# A nanobody against a DUF4166 domain-containing protein

The target is a DUF4166 domain-containing protein from Gammaproteobacteria.

Target sequence: MSMEQRKAVIEKALGDKWNKLDSIIKLHYGLKPGRDAQLHLRGTMNEVYHSRIGKLFLIPGRIFGALVPYKGMAIPTEVRNWTSRGNKQAMYWHRRLFFPGKDPVIFRSKMECVGKNEIFEYVNYGMGIRLQTHAQNNALHFRSLGYVWKVGPFTLRIPNWAILGDAEIIEKAVSDRELFVDFNMVHPLFGKTFSYSGKFVIGKVIENERAKV

Starting nanobody, numbered sequentially rather than by an antibody scheme: EVQLLESGGGLVQPGGSLRLSCAASGRTDSILYMGWFRQAPGKGREFVATIFVIDGTTYYGDSVKGRFTISRDNSKNTAYLQMNSLRAEDTAVYYCAAELDNFDDKEFFKDSDYWGQGTQVTVSS

The predicted pose of the binder on its target:
């Protein structure tokens, strides 16, 4: 496989627009599927919010491992991103949130490019979210296009309004070593159902280290 | 499976120091993170510190930053928590925790957290 064919997930989705992103964002999303590489971030979710309606929907999300069941402020958080030789399409996510008085909350997902400006993020229990992605003001933006749920041999397409609403995610540079993430879900009938924001310090890319699969 | 055994707890005066140890056995080659949490009487569990095994990167809770240091001896599969400048509010049962790397594609979403039994630390004059 030639090195020219290996691009990061977001790099493939954005094409030439990838070069408009701030360098720290390209570092965060720059792992190339098909190689053993990883990146560790640590920081604080300044706020994790969900509404009463969001709490009802978050129970199914907890089953799928996609959503945080608790809310709070100043939540210590670790993020690991990695790629492996065993998967030439995906970048993996592993998030650990340390809510006071609770065991750590673990959120796992994997992210693939599925078309121009489109990525798919798989979460637990066969569920995933389709995301439109673009670069704007040197920041990385995502917007939900809908959900997919694989149940046995069946694939269900679920519009945003049937679950938590429209997701909007912005990741931008704060400094040469710090990122800010802002995530909001807004339902057309119920308003804001979920949000979080936080600032993270990014580490160095580690290649040829043990990223077990 | 991984088993975690804490040691090194005890009674210490304010301003003193203790070193906690957490020895891991079992599937230790799969450990990705090791860390410490604590629980004071009548309170919920609080994050203290973690270490990322691969590169040694550490992260600390705000209440202990600058006073506590987490480290690891890879040859012994043992994590240490050096606790300096101890205060009465550090009194708690300290639990070791580990997260295993279950990241092959078909087991990626399995829960992989393991906990020790805890060791008591008491800071009292």
């Amino acid at each position: 496989m030639s090195m020219e064919q290996r691009k990061a997930v977001i790099e493939k989705a954005l094409g030439d627009k990838w070069n408009k992103l701030d360098s720290i964002i390209k570092l965060h999303y720059g792992l190339k599927p098909g190689r053993d590489a990883q990146l560790h971030l640590r920081g604080t979710m300044n706020e994790v919010y969900h509404s009463r309606i969001g709490k009802l929907f978050l129970i199914p999300g907890r089953i799928f491992g996609a959503l945080v069941p608790y809310k709070g402020m100043a939540i210590p958080t670790e993020v690991r991103n990695w790629t492996s030789r065993g998967n030439k399409q995906a970048m993996y996510w592993h998030r650990r949130l340390f809510f006071p008085g609770k065991d750590p909350v673990i959120f796992r997902s994997k992210m693939e490019c599925v078309g121009k400006n489109e990525i798919f993020e798989y979460v637990n229990y066969g569920m995933g979210i389709r995301l439109q992605t673009h670069a704007q003001n040197n920041a990385l933006h995502f917007r939900s296009l809908g959900y997919v749920w694989k149940v046995g041999p069946f694939t269900l397409r679920i519009p945003n309004w049937a679950i938590l609403g429209d997701a909007e995610i912005i990741e931008k540079a704060v400094s040469d070593r710090e990122l800010f993430v802002d995530f909001n879900m807004v339902h057309p009938l119920f308003g804001k159902t979920f949000s979080y924001s936080g600032k993270f310090v990014i580490g160095k890319v580690i290649e040829n280290e043990r990223a077990k699969v | 499976e991984v088993q975690l055994l804490e040691s090194g707890g005890g009674l210490v005066q304010p301003g003193g120091s203790l070193r906690l140890s957490c020895a891991a056995s079992g599937r230790t080659d799969s450990i990705l993170y090791m860390g410490w949490f604590r629980q004071a009487p009548g309170k919920g569990r609080e994050f203290v510190a973690t270490i990322f095994v691969i590169d040694g990167t550490t992260y600390y809770g705000d209440s202990v930053k600058g006073r506590f240091t987490i480290s690891r001896d890879n040859s012994k599969n043992t994590a240490y928590l050096q606790m300096n400048s101890l205060r009465a509010e550090d009194t708690a049962v300290y639990y070791c925790a580990a997260e295993l790397d279950n990241f092959d594609d078909k087991e990626f979403f399995k829960d992989s957290d393991y906990w020790g039994q805890g060791t008591q630390v008491t800071v009292s004059s």

All structures and binding effects described here are computed predictions, not measurements.

## CDR2 against the target's strands

The first candidate carries F52P, and the modelled interaction gets much weaker. In the template, here the starting design, the binder's F52 rests against the target's H40 and R80. With proline, no reliable binding pose emerges. Proline removes the aromatic ring and constrains the CDR2 backbone, and either could be responsible.

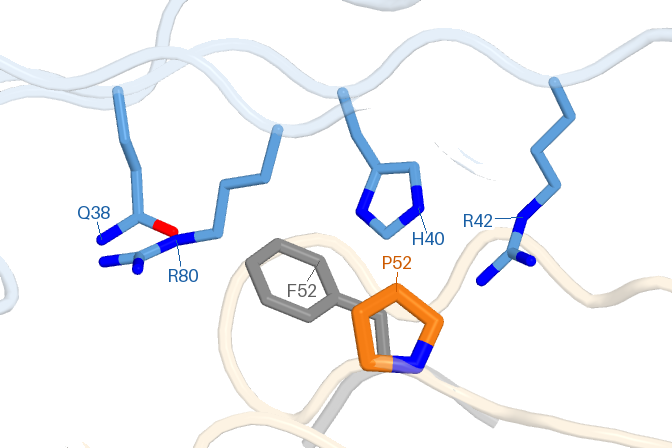
F52P near the target's H40 and R80, with the old side chain in gray, the new one in orange and target residues in blue. Each close-up shows one of several predicted models, with close polar atoms joined by dashes; the text counts only contacts that most of the models share.

T50V, also in CDR2, sharply weakens the predicted interaction. The binder's T50 touches the target's E78 and hydrogen bonds to it, while the valine candidate cannot be placed with confidence. Valine has nearly the shape of threonine but swaps the hydroxyl for a methyl, so the likely problem is a nonpolar group beside a carboxylate.

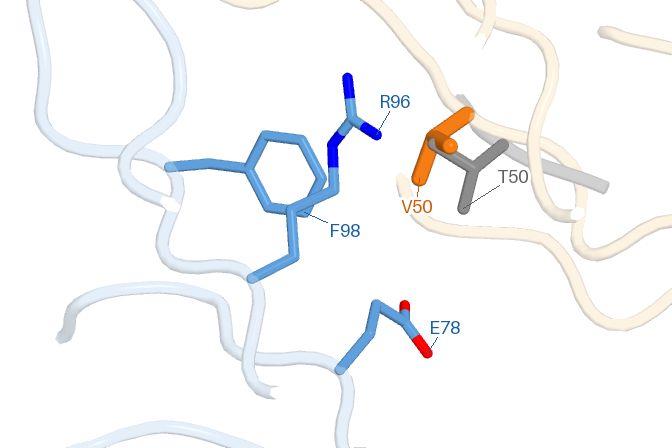
T50V with the target's E78, R96 and F98.

## Contacts with the target's K110 and R80

With D105E in CDR3, the modelled interaction gets weaker. The binder's D105 forms a salt bridge with the target's K110 and a hydrogen bond to its Y92. Glutamate keeps the charge, yet the pose becomes uncertain. Its extra methylene may carry the carboxylate past the spot where it can meet both partners.

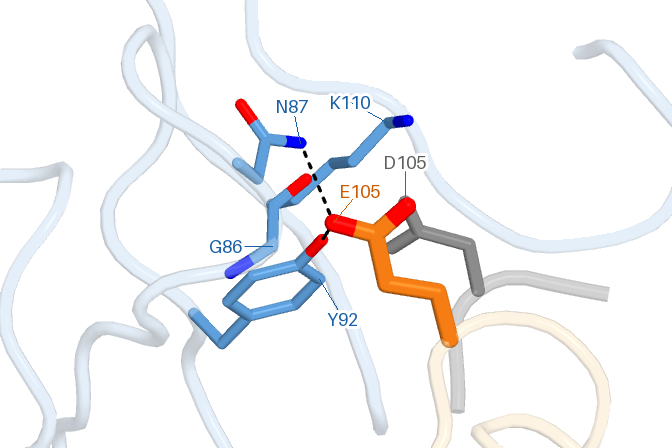
D105E beside the target's N87, Y92 and K110.

Changing CDR1 with L32P makes the predicted interaction far weaker. The binder's L32 lies against the target's R80, and the proline version has no dependable pose. Leucine can cover the nonpolar stretch of an arginine side chain, whereas proline has less reach and may also distort the loop.

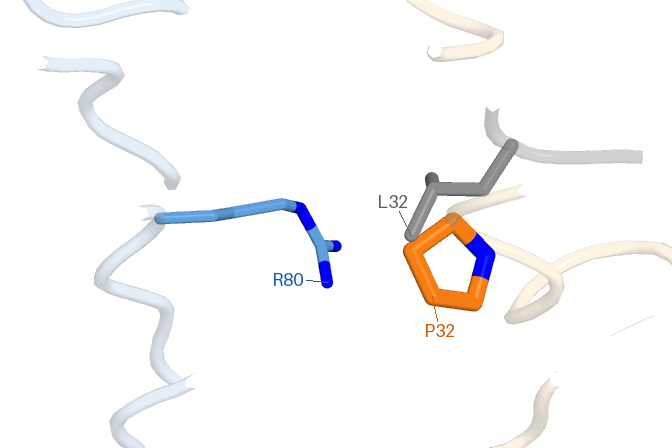
L32P next to the target's R80.

F52H returns to CDR2, and the modelled interaction loses much of its strength. Histidine keeps a flat ring where phenylalanine meets the target's H40 and R80, but no convincing complex results. A smaller, more polar ring is apparently a poor substitute.

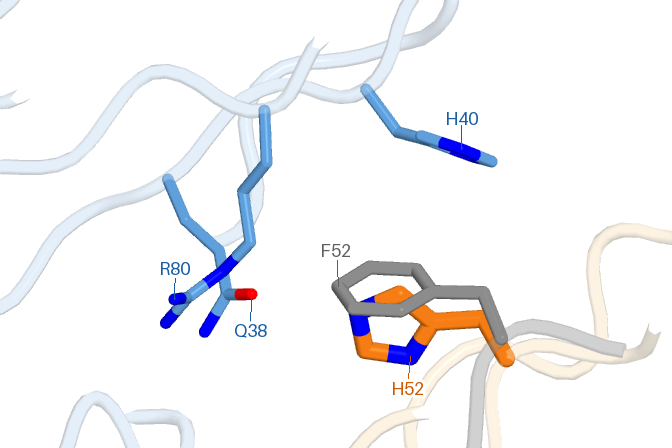
F52H, laid onto the template's pose, with the target's Q38, H40 and R80.

A much weaker predicted interaction follows from F52K. Lysine trades the ring for a flexible chain and would bring a positive charge near the target's R80, and the binder's placement is again unresolved. Repulsion may contribute, but the common thread with proline and histidine is the loss of phenylalanine's broad nonpolar face.

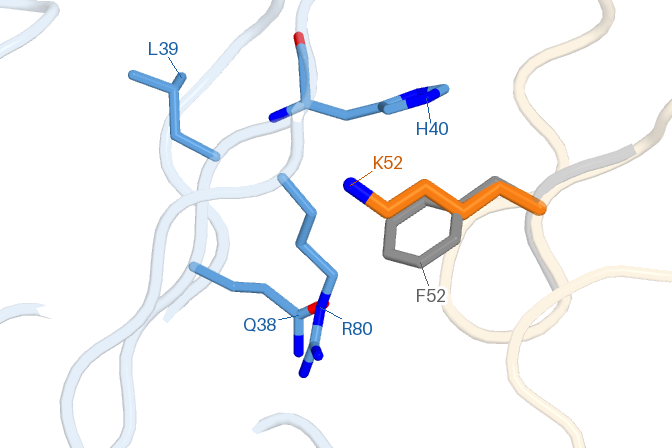
F52K, overlaid on the template's pose, near the target's Q38, H40 and R80.

## CDR3 around the target's W82

The next candidate, F108P, weakens the modelled interaction. The binder's F108 nestles against the target's W82, Y92, R108 and S109, and its backbone hydrogen bonds to that arginine. Proline retains only the W82 and Y92 contacts, as might be expected of a smaller residue with no backbone NH.

The pose also shifts. The binder picks up contacts with the target's S84 and G86, but its R45 loses a salt bridge to the target's D103, its D55 leaves the target's I206, and its D105 drops the hydrogen bond to the target's Y92. F108 therefore seems to help position the whole nanobody.

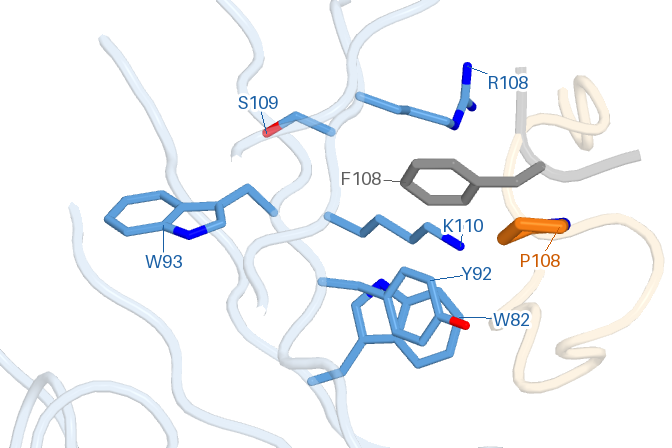
F108P among the target's W82, Y92, R108 and S109.

With F103D, the modelled interaction gets stronger. The binder's F103 only leans on the target's W82. Aspartate keeps that contact, adds a hydrogen bond to the tryptophan and forms a salt bridge with the target's R80. The binder's F108 and F109 also come to rest on the target's K110. A small acid probably suits this spot because it engages polar groups that phenylalanine leaves unused. This candidate becomes the template.

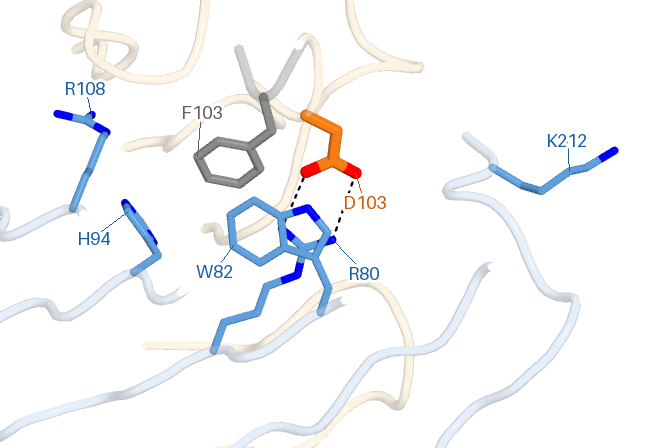
F103D with the target's R80 and W82.

## CDR2 and CDR3 across the strands

Y59Q in CDR2 leaves the predicted interaction far weaker. In the template, the binder's Y59 spreads over the target's R42, G43, P76 and E78, with hydrogen bonds to T44 and the G43 backbone. Glutamine holds on to the backbone bond and to P76 and E78, but gives up the rest.

Elsewhere, the binder's E99 gains a salt bridge to the target's R96, while its F109 leaves the target's K110. Tyrosine's value seems to lie in combining a wide ring with a polar tip.

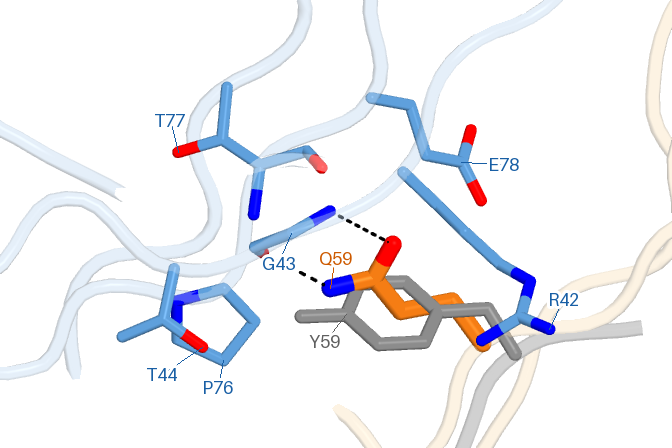
Y59Q near the target's R42, G43, T44, P76 and E78.

After D105H, the modelled interaction is much weaker. Histidine lacks the negative charge that pairs the binder's D105 with the target's K110, and no trustworthy pose remains to show whether it reaches the target's Y92. Taken with glutamate, this suggests that both charge and short length matter here.

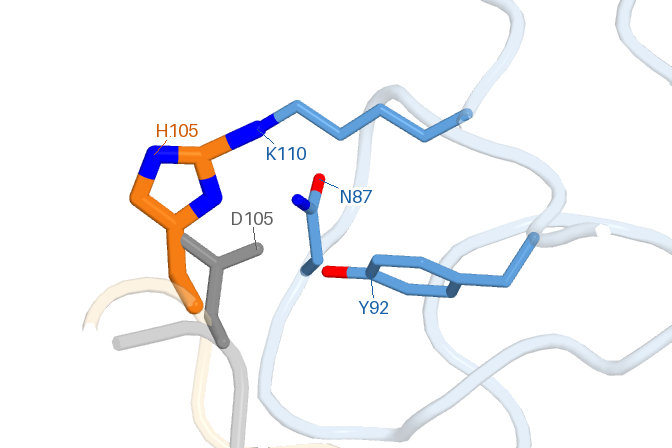
D105H alongside the target's N87, Y92 and K110.

D55H in CDR2 also brings a steep drop in predicted strength. The binder's D55 simply touches the target's I206, and the histidine candidate finds no clear pose. That modest contact does not explain so large an effect.

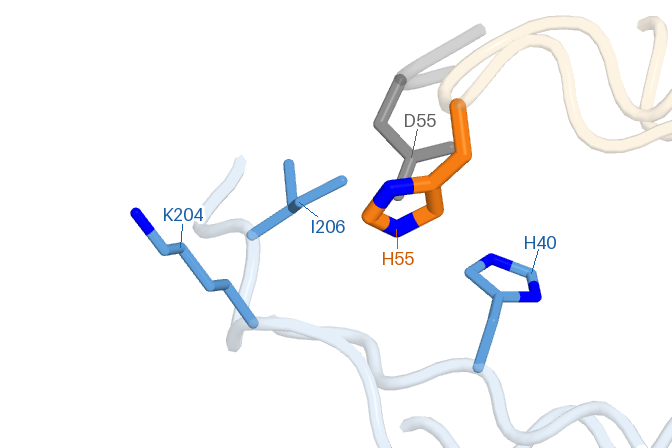
D55H near the target's H40, K204 and I206.

For F52Y, the modelled interaction gets far weaker. Tyrosine preserves the ring that sits by the target's H40 and R80 and adds only a hydroxyl, yet the pose is once more in doubt. Across all the substitutions here, the site appears to demand both phenylalanine's size and its nonpolar character.

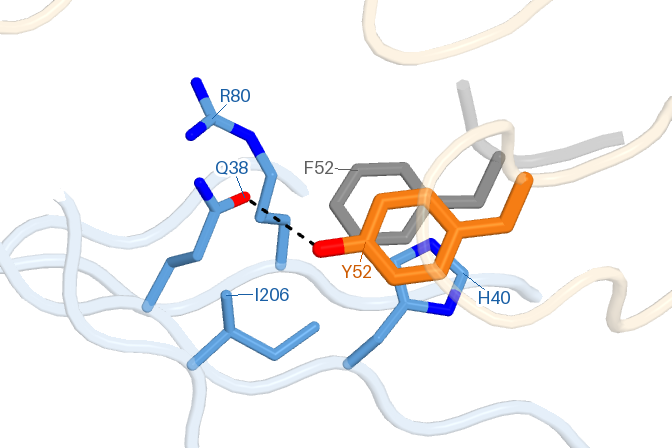
F52Y with the target's Q38, H40, R80 and I206.

## Near the target's R80 and I206

D103R in the binder's CDR3 weakens the predicted interaction. Arginine still touches the target's W82, but the hydrogen bond goes, and the salt bridge to the target's R80 gives way to two neighbouring positive charges. The binder's I54 and F109 also lose contact with the target's Q38 and K110, respectively. The result supports the idea that aspartate helps through charge pairing.

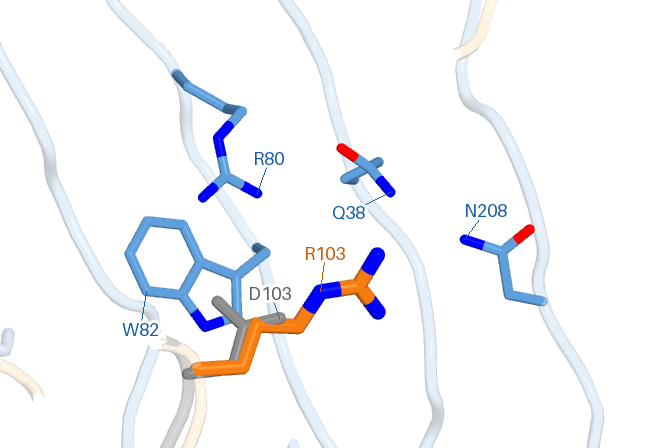
D103R beside the target's R80 and W82.

Two residues earlier in the loop, D101R makes the modelled interaction stronger. The binder's D101 has its own salt bridge to the target's R80. Arginine gives that up, sits close to the like charge and reaches the target's A211.

Further off, the binder's R45 gains a backbone hydrogen bond with the target's K102, and its E99 gains a salt bridge with the target's R96. The binder's T50 loses its hydrogen bond to the target's E78, so that bond alone may not explain the valine result, and its F109 leaves the target's K110. These mixed contacts offer no clear reason for the gain. D101R joins F103D in the template.

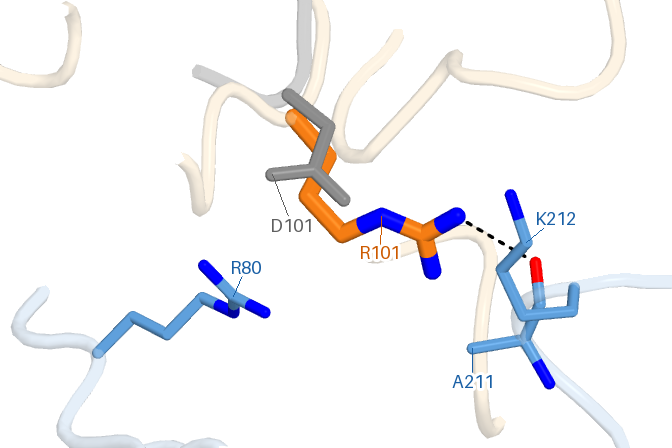
D101R with the target's R80, A211 and K212.

With D55S, the predicted interaction becomes much weaker. Serine replaces the aspartate that touches the target's I206, and the complex cannot be modelled confidently. Since smaller and larger replacements both fare poorly, aspartate's charge or its influence on the CDR2 turn may be what counts, though the contacts show neither.

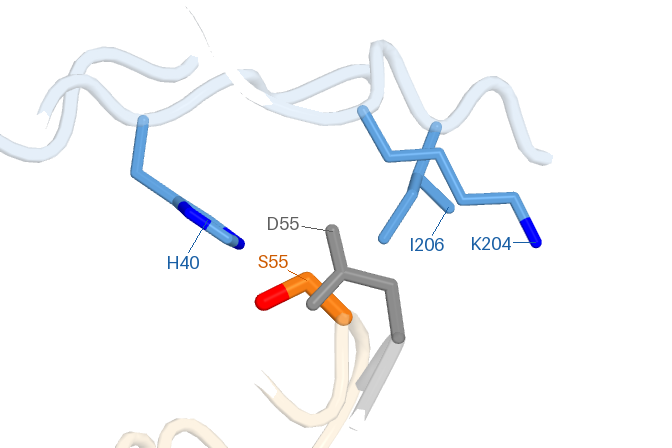
D55S close to the target's H40, K204 and I206.

Next door, I54P strengthens the modelled interaction. The binder's I54 rests on the target's Q38 and I206, which proline only grazes. Meanwhile the binder's T50 regains its hydrogen bond to the target's E78, while packing less against it. With less direct contact at position 54, the benefit may come from proline steadying the CDR2 turn. The template takes on this change too.

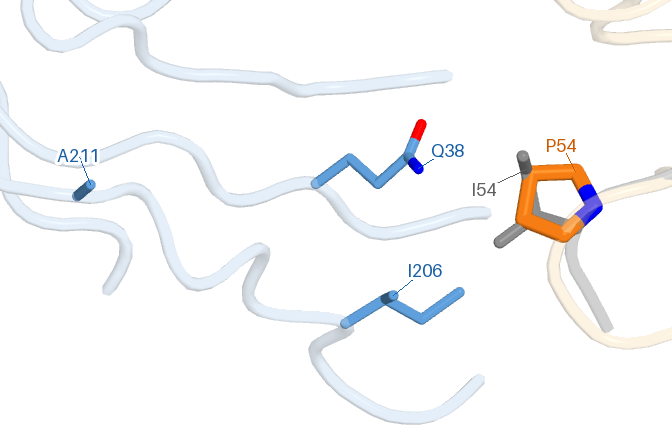
I54P near the target's Q38, I206 and A211.

Under D103Y, the modelled interaction gets weaker. The binder's aspartate pairs with the target's R80 and touches W82, whereas tyrosine leaves both to lie against the target's R210 and make a backbone hydrogen bond with it. The binder's D105 and F108 also lose their links to the target's N87 and K110, respectively. Like phenylalanine and arginine, tyrosine offers R80 no acidic partner, which may explain why all three trail aspartate.

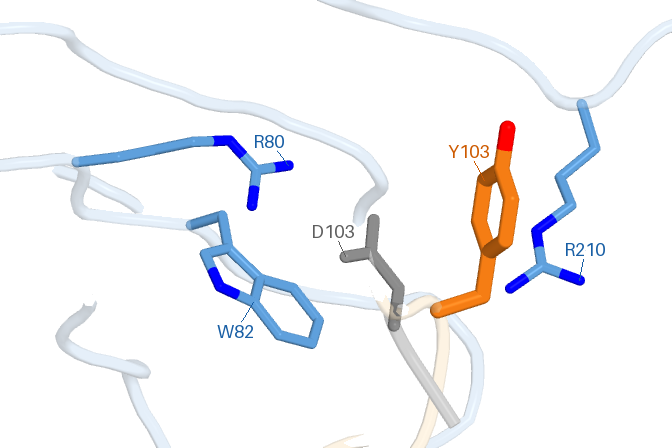
D103Y with the target's R80, W82 and R210.

## The whole interface

The best design carries I54P/D101R/F103D, and its modelled interaction is much stronger than the starting nanobody's, with a confidently predicted interface.

Final sequence: EVQLLESGGGLVQPGGSLRLSCAASGRTDSILYMGWFRQAPGKGREFVATIFVPDGTTYYGDSVKGRFTISRDNSKNTAYLQMNSLRAEDTAVYYCAAELRNDDDKEFFKDSDYWGQGTQVTVSS

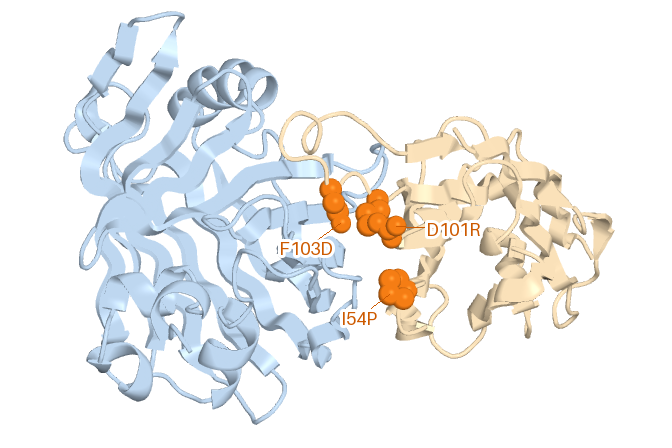
The final complex, with the target in pale blue, the binder in pale orange and the changed side chains as orange spheres.

The predictions favor a binder that covers the target's strands with specific aromatic side chains: F52 against the target's H40, Y59 across its R42, G43, P76 and E78, and F108 against its W82, Y92 and R108. They also favor short acids, with the binder's D103 facing the target's R80 and its D105 facing the target's K110. The binder's L32, T50 and D55 are best kept, and P54 and R101 help for less certain reasons.

The binder's Y33, E99 and F109, along with framework residues F37, R45, F47 and W115, also carry the modelled interface, but remain untested.

The predictions argue against proline at binder positions 32, 52 and 108, against arginine or aromatic rings at 103, and against assuming that a similar residue will do, since T50V, F52Y and D105E all weaken the modelled interaction.